User: What surface does this antibody Fv cover on its target, the biotin carboxyl carrier protein subunit of a bacterial acetyl-CoA carboxylase?

Target: MGNLVSPLAGNVWKINVSVGDVVEMDDEVIILEALKMETPIYASDAGTVVKIAVKEGESVSEDQVLVVIE

Starting Fv: VH: QVQLQESGPGLVAPSQSLSITCTVSGFSLTRRNVNWVRQPPGKGLEWLGMIDKEGDASYNSALKSRLSISKDNSKSQVFLKMNSLHTDDTARYYCARKIQGALAYWGQGTTLTVSS VL: DIVLTQSPASLSASVGETVTITCRASGNIFKMLAWYQQKQGKSPQLLVYSASKLEDGVPSRFSGSGSGTQYSLKINSLQPEDFGSYYCQHSLGYPYTFGGGTKLEIK

Here is the predicted structure of the unmutated complex.
């Protein structure tokens, strides 16, 4: 069980997963846009997506929870 | 076990084209990106480009007019092509797989010499 | 593109010394920085990712630190096997870039 948090402030450009998806370590879960760059956010552990706490287009802060994976 | 292995022509004349193949095992190209890096003799590492799991590529800004990266998922092969070779393209060429943005797995590399 | 500037370009040190290599980025890379060791004739090996996280199997005498635009790799109590070249690399987004390298030589 784990929270996938944002390493930086930015905007949610793309959410590549849905609730119920099985992910593996290093899967690209969310892409953020910061400083005109697309920054992938990777799953740190294998598991099932149980919650998506953000929406595409939303501004996020450093350490904000993006997705919960169990 | 994750492995990457490069194979290429070794010696190529200037103005010709390069084709290098990266054969991977222990992971699927449908789920993971592959990166290309080169190193001229006695010099540093230069990122060349990558191909993602969807087959879309990104390239080094200075080289992108001469580079093409493609893959065959069913053969577990990634292809690096470079046109209009110069002697400055002499280098060791690596393919690598990232974990968390860092290049954790590297092939042994293959040397390309561009010479008459 | 993000430019990474490593310093020093070369460094001589003795076994047992502590050394620090720096990497400066042309813009904030939010700790998305990796460090590699390369011994002559070998492929690079990952040492540190995410600025401060040690890759499995890397000795604890290696440590990374930094944030924003300033990052460092520290090697405590140098061992003979630590001599070689070191590179930083950012992963904020594509294109990735490497620093110019630091050659660490035995004094």

Model: The heavy chain covers an acidic target loop, E24 through E28, along with Y42 and A43. The light chain lies over a more hydrophobic patch formed by target P7, L8, L35, M37 and T39. Numbering is sequential along each chain, without an antibody scheme.

All structures and outcomes here are computed predictions, with no lab measurement behind them. Each step modifies the template, the best design so far, and is compared with it.

User: What happens with heavy R31N and R32K plus light G93V?

Model: Predicted affinity decreases sharply. In CDR-H1, both arginines form salt bridges with target E24 and D27, and heavy R32 also hydrogen bonds to the backbone of target M25. Light G93, in CDR-L3, grazes target M37 and E38. The variant has no reliable placement, so its contacts are unknown and no single replacement can be blamed.

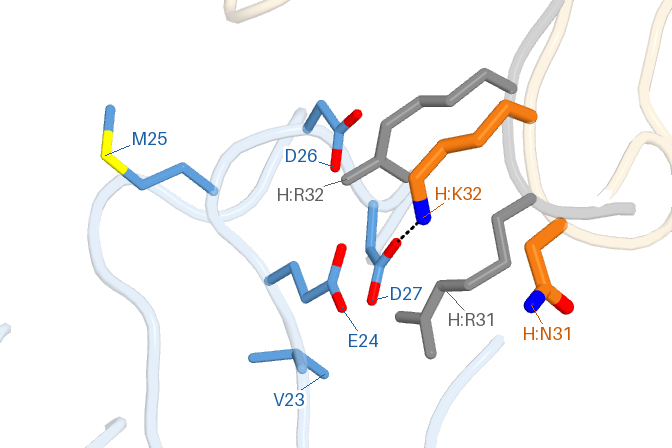
Heavy R31N and R32K beside target V23 through D27, with old side chains gray, new ones orange and target residues blue. Dashes in these pictures mark polar contacts in a single prediction; the text counts only contacts that most of the models share.

User: And heavy R31D with light L92S?

Model: The pair comes out far behind in the prediction, without a dependable binding arrangement. Aspartate brings negative charge to a position facing target E24 and D27. Serine removes the CDR-L3 leucine that rests against target M37. Either could be costly.

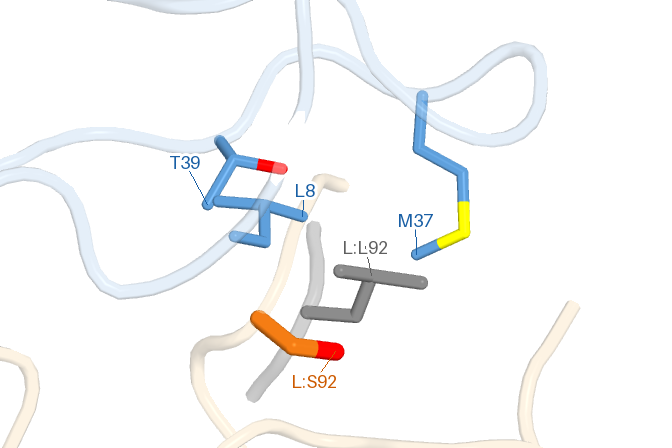
Light L92S with target L8, M37 and T39.

User: What about heavy R31T with light Y94L and Y96R?

Model: These are predicted to impair binding severely. Threonine cannot reproduce the salt bridges of heavy R31, while the two CDR-L3 tyrosines only brush the target, light Y94 at M37 and light Y96 at Y42. The position of the altered Fv is uncertain, leaving the cause open.

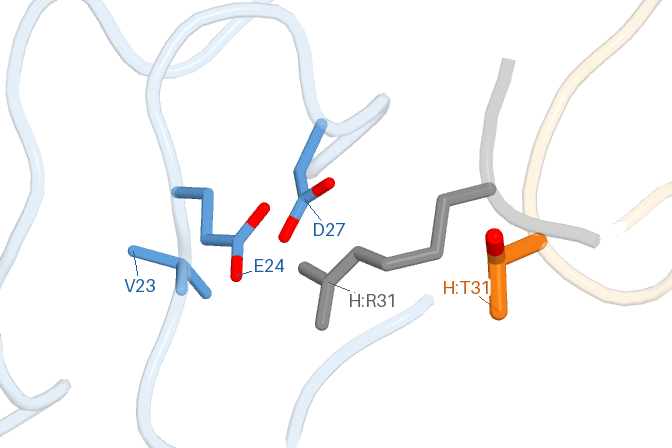
Heavy R31T with target V23, E24 and D27.

User: How do heavy R31W and light F30W fare?

Model: They fall far behind in the prediction, and no convincing complex forms. Tryptophan offers no charge to the acidic partners of heavy R31. In CDR-L1, it may also be too bulky where light F30 sits against target L8 and L35.

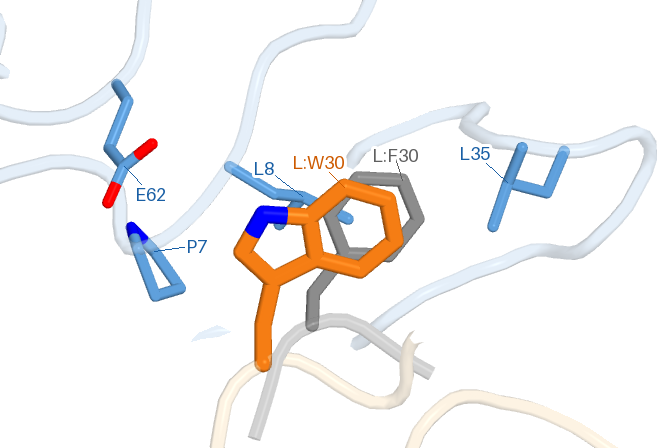
Light F30W with target P7, L8, L35 and E62.

User: What do heavy S58A and K98R do?

Model: Predicted affinity increases, and this becomes the template. Heavy 58, in CDR-H2, has no lasting target contact before or after. In CDR-H3, arginine keeps the lysine's hydrogen bond and packing with target Y42, but its salt bridge goes to target D26 instead of E28. Heavy N33 loses its hydrogen bond to E28, which pairs with heavy K53 in this template. The arginine is the likelier contributor, though it is not tested alone.

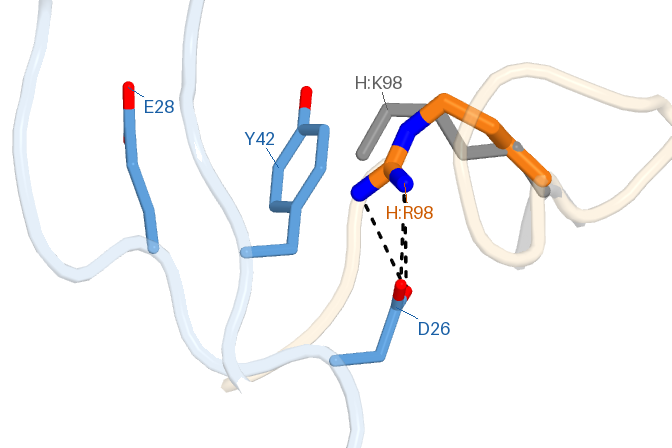
Heavy K98R with target D26, E28 and Y42.

User: What is the effect of light H90T?

Model: It is predicted to impair binding, so it is dropped. The CDR-L3 histidine only skims target M37, and threonine makes no consistent contact. Light L92 also loses its backbone hydrogen bond to target T39, suggesting that the histidine helps hold the loop in shape.

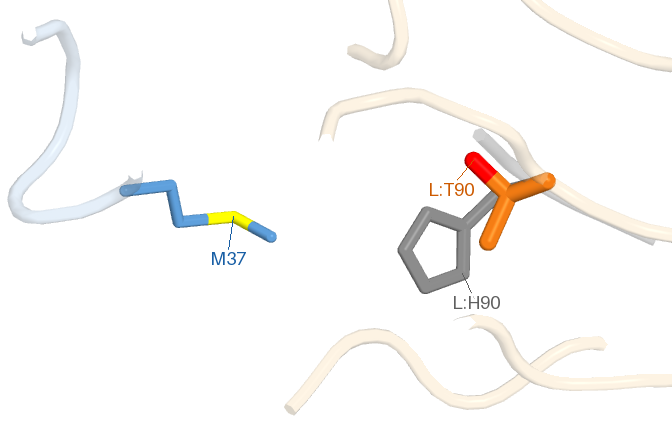
Light H90T near target M37.

User: And heavy N33R with light F30T?

Model: This variant comes out behind in the prediction. Heavy 33, in CDR-H1, goes from no stable contact to packing and a salt bridge with target E28. However, heavy K53 loses its own bridge to E28, so one pairing merely displaces another. Light T30 still touches target L8 but no longer reaches L35, a plausible cost of removing the ring.

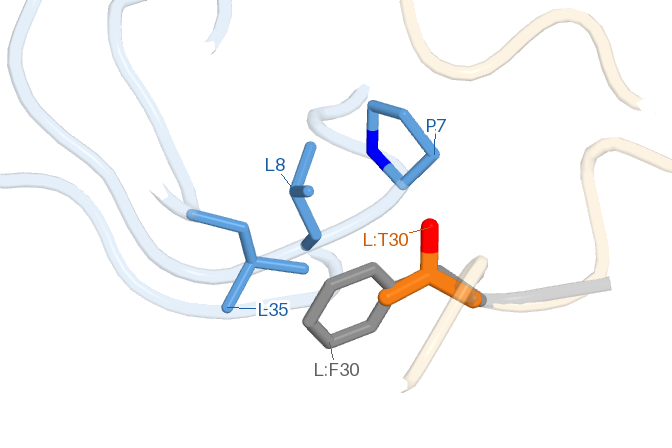
Light F30T with target P7, L8 and L35.

User: How about heavy K53H and I99E?

Model: Predicted affinity decreases. Histidine in CDR-H2 lies against target E28 without the lysine's salt bridge. In CDR-H3, glutamate presses against target D26, which isoleucine hardly touches, bringing two negative charges together. Heavy Q100 loses its hydrogen bond to the backbone of target A43. Heavy E54 gains a bridge to target K14, but repulsion at D26 may help outweigh it.

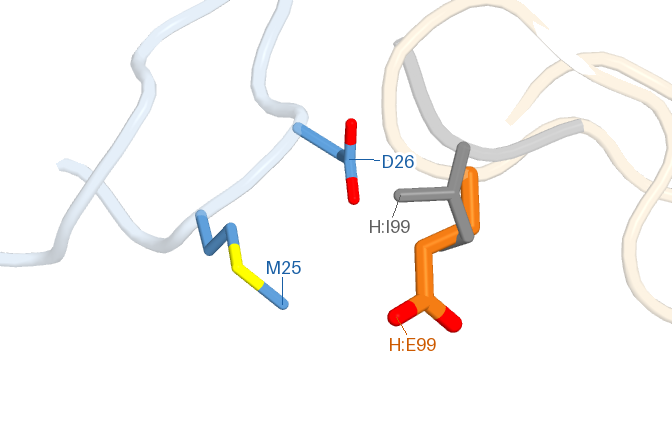
Heavy I99E with target M25 and D26.

User: What follows from heavy R32I and K53R?

Model: The prediction puts them far behind, with no trustworthy docking arrangement. Heavy 53 stays positive, so it could in principle still pair with target E28. Isoleucine, however, cannot supply the side-chain bonds that heavy R32 makes to target E24, D27 and the M25 backbone. That makes it the stronger suspect.

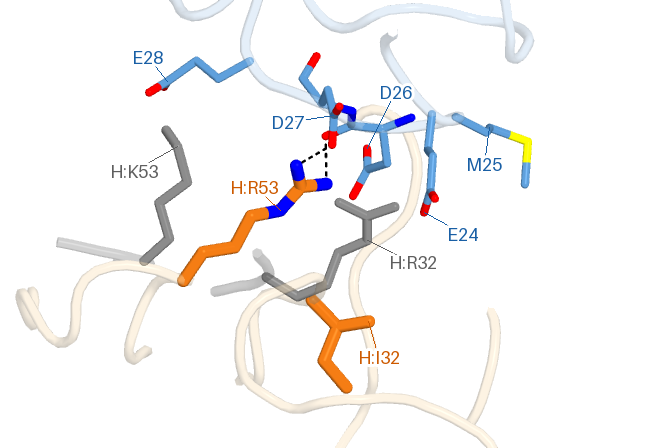
Heavy R32I and K53R along target E24 through E28.

User: And heavy R98Y with light M32V and G93Y?

Model: Predicted affinity drops steeply, and the complex is too uncertain to read contacts from. Heavy 98 gives up the charge that pairs with target D26. Valine shortens the CDR-L1 side chain lying against target P7 and T39, and light 93 acquires a large ring beside target M37 and E38. Their effects cannot be separated.

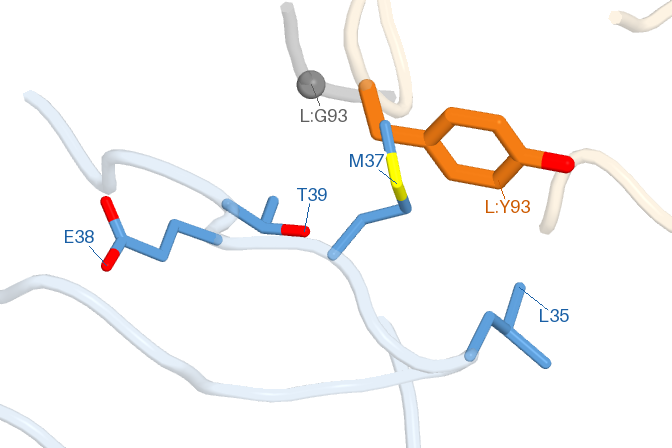
Light G93Y with target L35, M37, E38 and T39.

User: What does heavy I99M do?

Model: Predicted affinity is essentially unchanged, and the template keeps isoleucine. Methionine turns a glancing contact with target D26 into closer packing, apparently too little to matter.

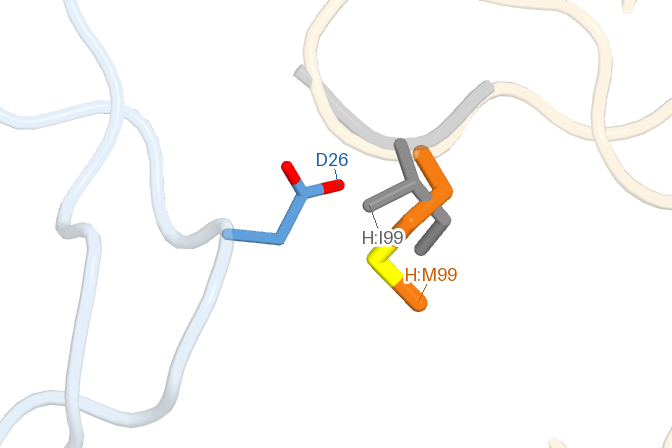
Heavy I99M beside target D26.

User: What about light G93R?

Model: This single replacement is predicted to impair binding severely. Glycine just brushes target M37 and E38, yet with arginine the Fv has no reliable placement, despite the nearby acid. The site may lack room for a side chain, or the loop may need glycine's backbone flexibility. Both ideas fit the earlier valine and tyrosine variants.

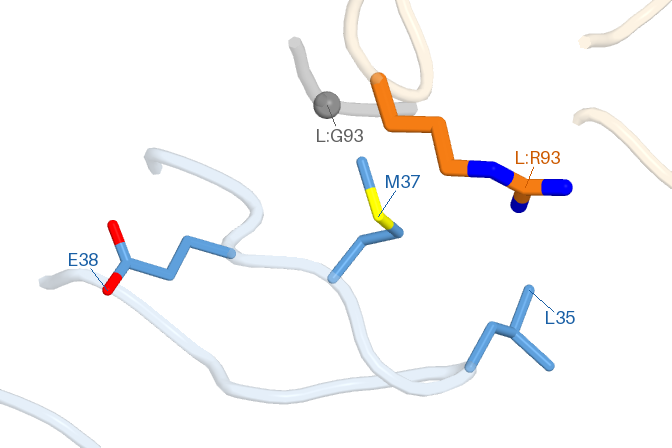
Light G93R with target L35, M37 and E38.

User: And heavy I99F?

Model: It comes out ahead in the prediction and joins the template. Where isoleucine grazes target D26, phenylalanine lies against both M25 and D26. Heavy R98 also gains a hydrogen bond to the D26 backbone. The broad, uncharged ring seems to cover this loop better than methionine, without glutamate's repulsion.

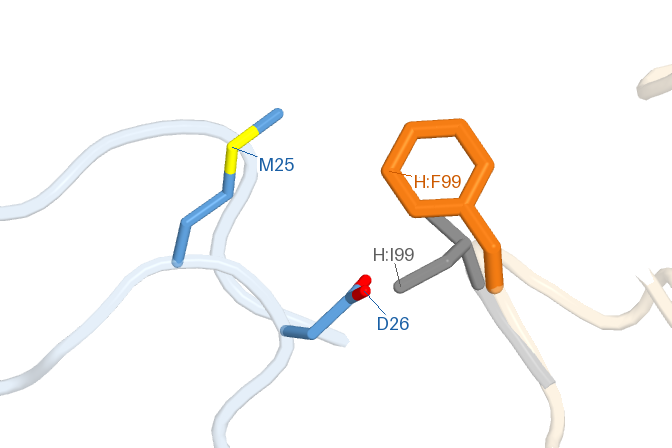
Heavy I99F with target M25 and D26.

User: How do heavy R31H and R32K compare?

Model: Predicted affinity decreases. Histidine loses the salt bridges to target E24 and D27 and keeps no regular contact. Lysine only skims target M25, D26 and D27, losing the bridge to D27 and the hydrogen bond to the M25 backbone. Positive charge alone seems insufficient here, perhaps because arginine's guanidinium group can bond to several partners at once.

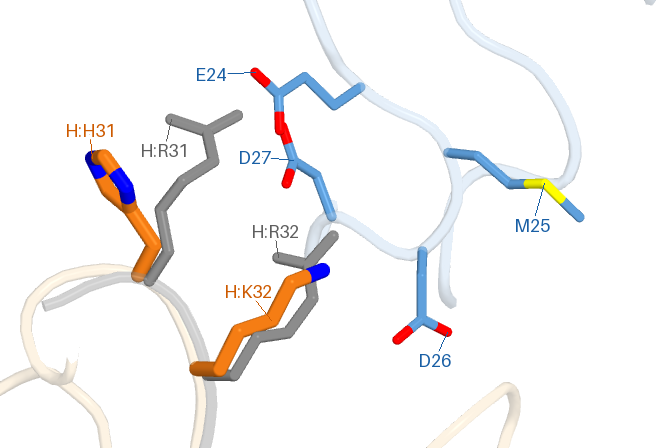
Heavy R31H and R32K with target E24 through D27.

User: What happens with heavy K53F, D56K and R98Q?

Model: Together they are predicted to improve binding, and all three enter the template. Phenylalanine packs against target E28 in place of a salt bridge. Heavy 56, a CDR-H2 position previously without stable contact, now bridges to target E38, and heavy E54 pairs with target K14. Glutamine keeps the hydrogen bond to target Y42 but gives up the packing there and the bonds to D26.

The new CDR-H2 pairings may outweigh those losses, although no replacement is isolated. The K14 bridge also appears with heavy K53H and I99E, so it does not guarantee a gain.

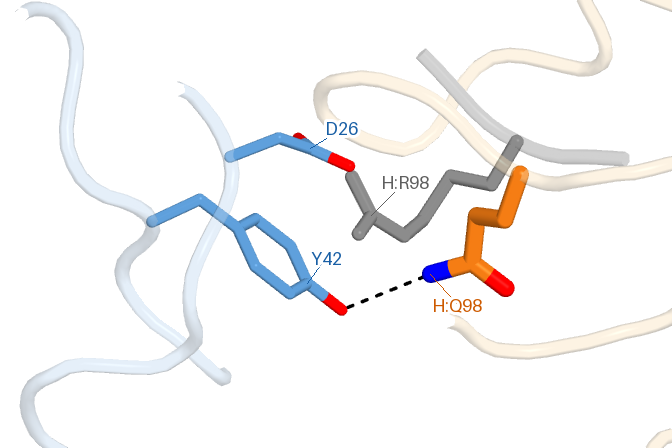
Heavy R98Q with target D26 and Y42.

User: And heavy G101R with light Y94Q?

Model: They come out behind in the prediction, so the template stands. In CDR-H3, glycine only grazes target Y42, whereas arginine packs against it and hydrogen bonds to the backbone of target P40. Heavy N33 gains a hydrogen bond to Y42 too. Meanwhile, light 94 loses its faint contacts with target M37 and Y42, and heavy F99 no longer rests on target D26. Those losses may matter more, but the contacts do not clearly explain the result.

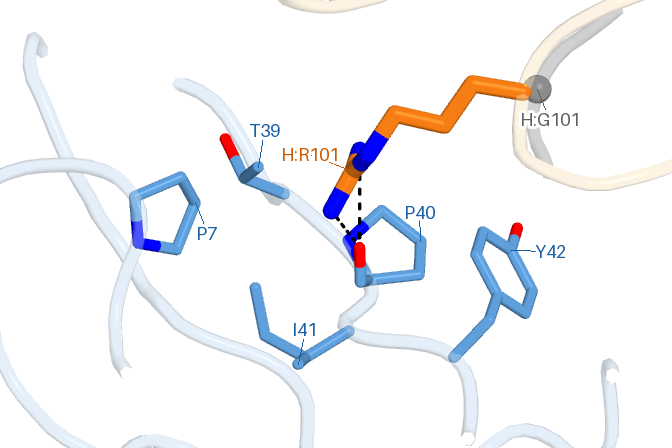
Heavy G101R with target P7, T39, P40, I41 and Y42.

User: Which design is best overall?

Model: It carries heavy K53F, D56K, S58A, K98Q and I99F relative to the start, with the light chain unchanged. It comes out far ahead of the starting Fv in the prediction, with a confidently modelled interface.

Final Fv: VH: QVQLQESGPGLVAPSQSLSITCTVSGFSLTRRNVNWVRQPPGKGLEWLGMIDFEGKAAYNSALKSRLSISKDNSKSQVFLKMNSLHTDDTARYYCARQFQGALAYWGQGTTLTVSS VL: DIVLTQSPASLSASVGETVTITCRASGNIFKMLAWYQQKQGKSPQLLVYSASKLEDGVPSRFSGSGSGTQYSLKINSLQPEDFGSYYCQHSLGYPYTFGGGTKLEIK

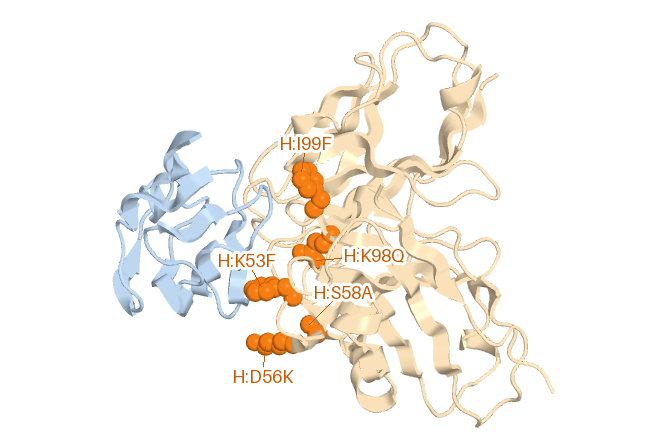
The whole final complex, with the target pale blue, the binder pale orange and side chains that differ from the start as orange spheres.

User: So what does this target want from a binder?

Model: The predictions favor arginines at heavy 31 and 32 facing target E24 and D27. Every variant replacing either falls behind, though always with other replacements present. They also favor an aromatic ring at heavy 99 over target M25 and D26, with heavy Q100 bonding to D26 and the A43 backbone. Heavy 98 keeps a hydrogen bond to target Y42 in every template, but need not be charged. In CDR-H2, the favored combination sets heavy F53 against target E28, heavy E54 opposite K14 and heavy K56 opposite E38.

On the light chain, the predictions favor keeping hydrophobic F30, M32 and L92 over target L8, P7 and M37, with the L92 backbone bonded to target T39. Light H90 and G93 are best retained despite their slight contacts. The things to avoid appear to be acidic side chains facing the acidic loop, bulk at light 93, and new contacts that displace existing ones.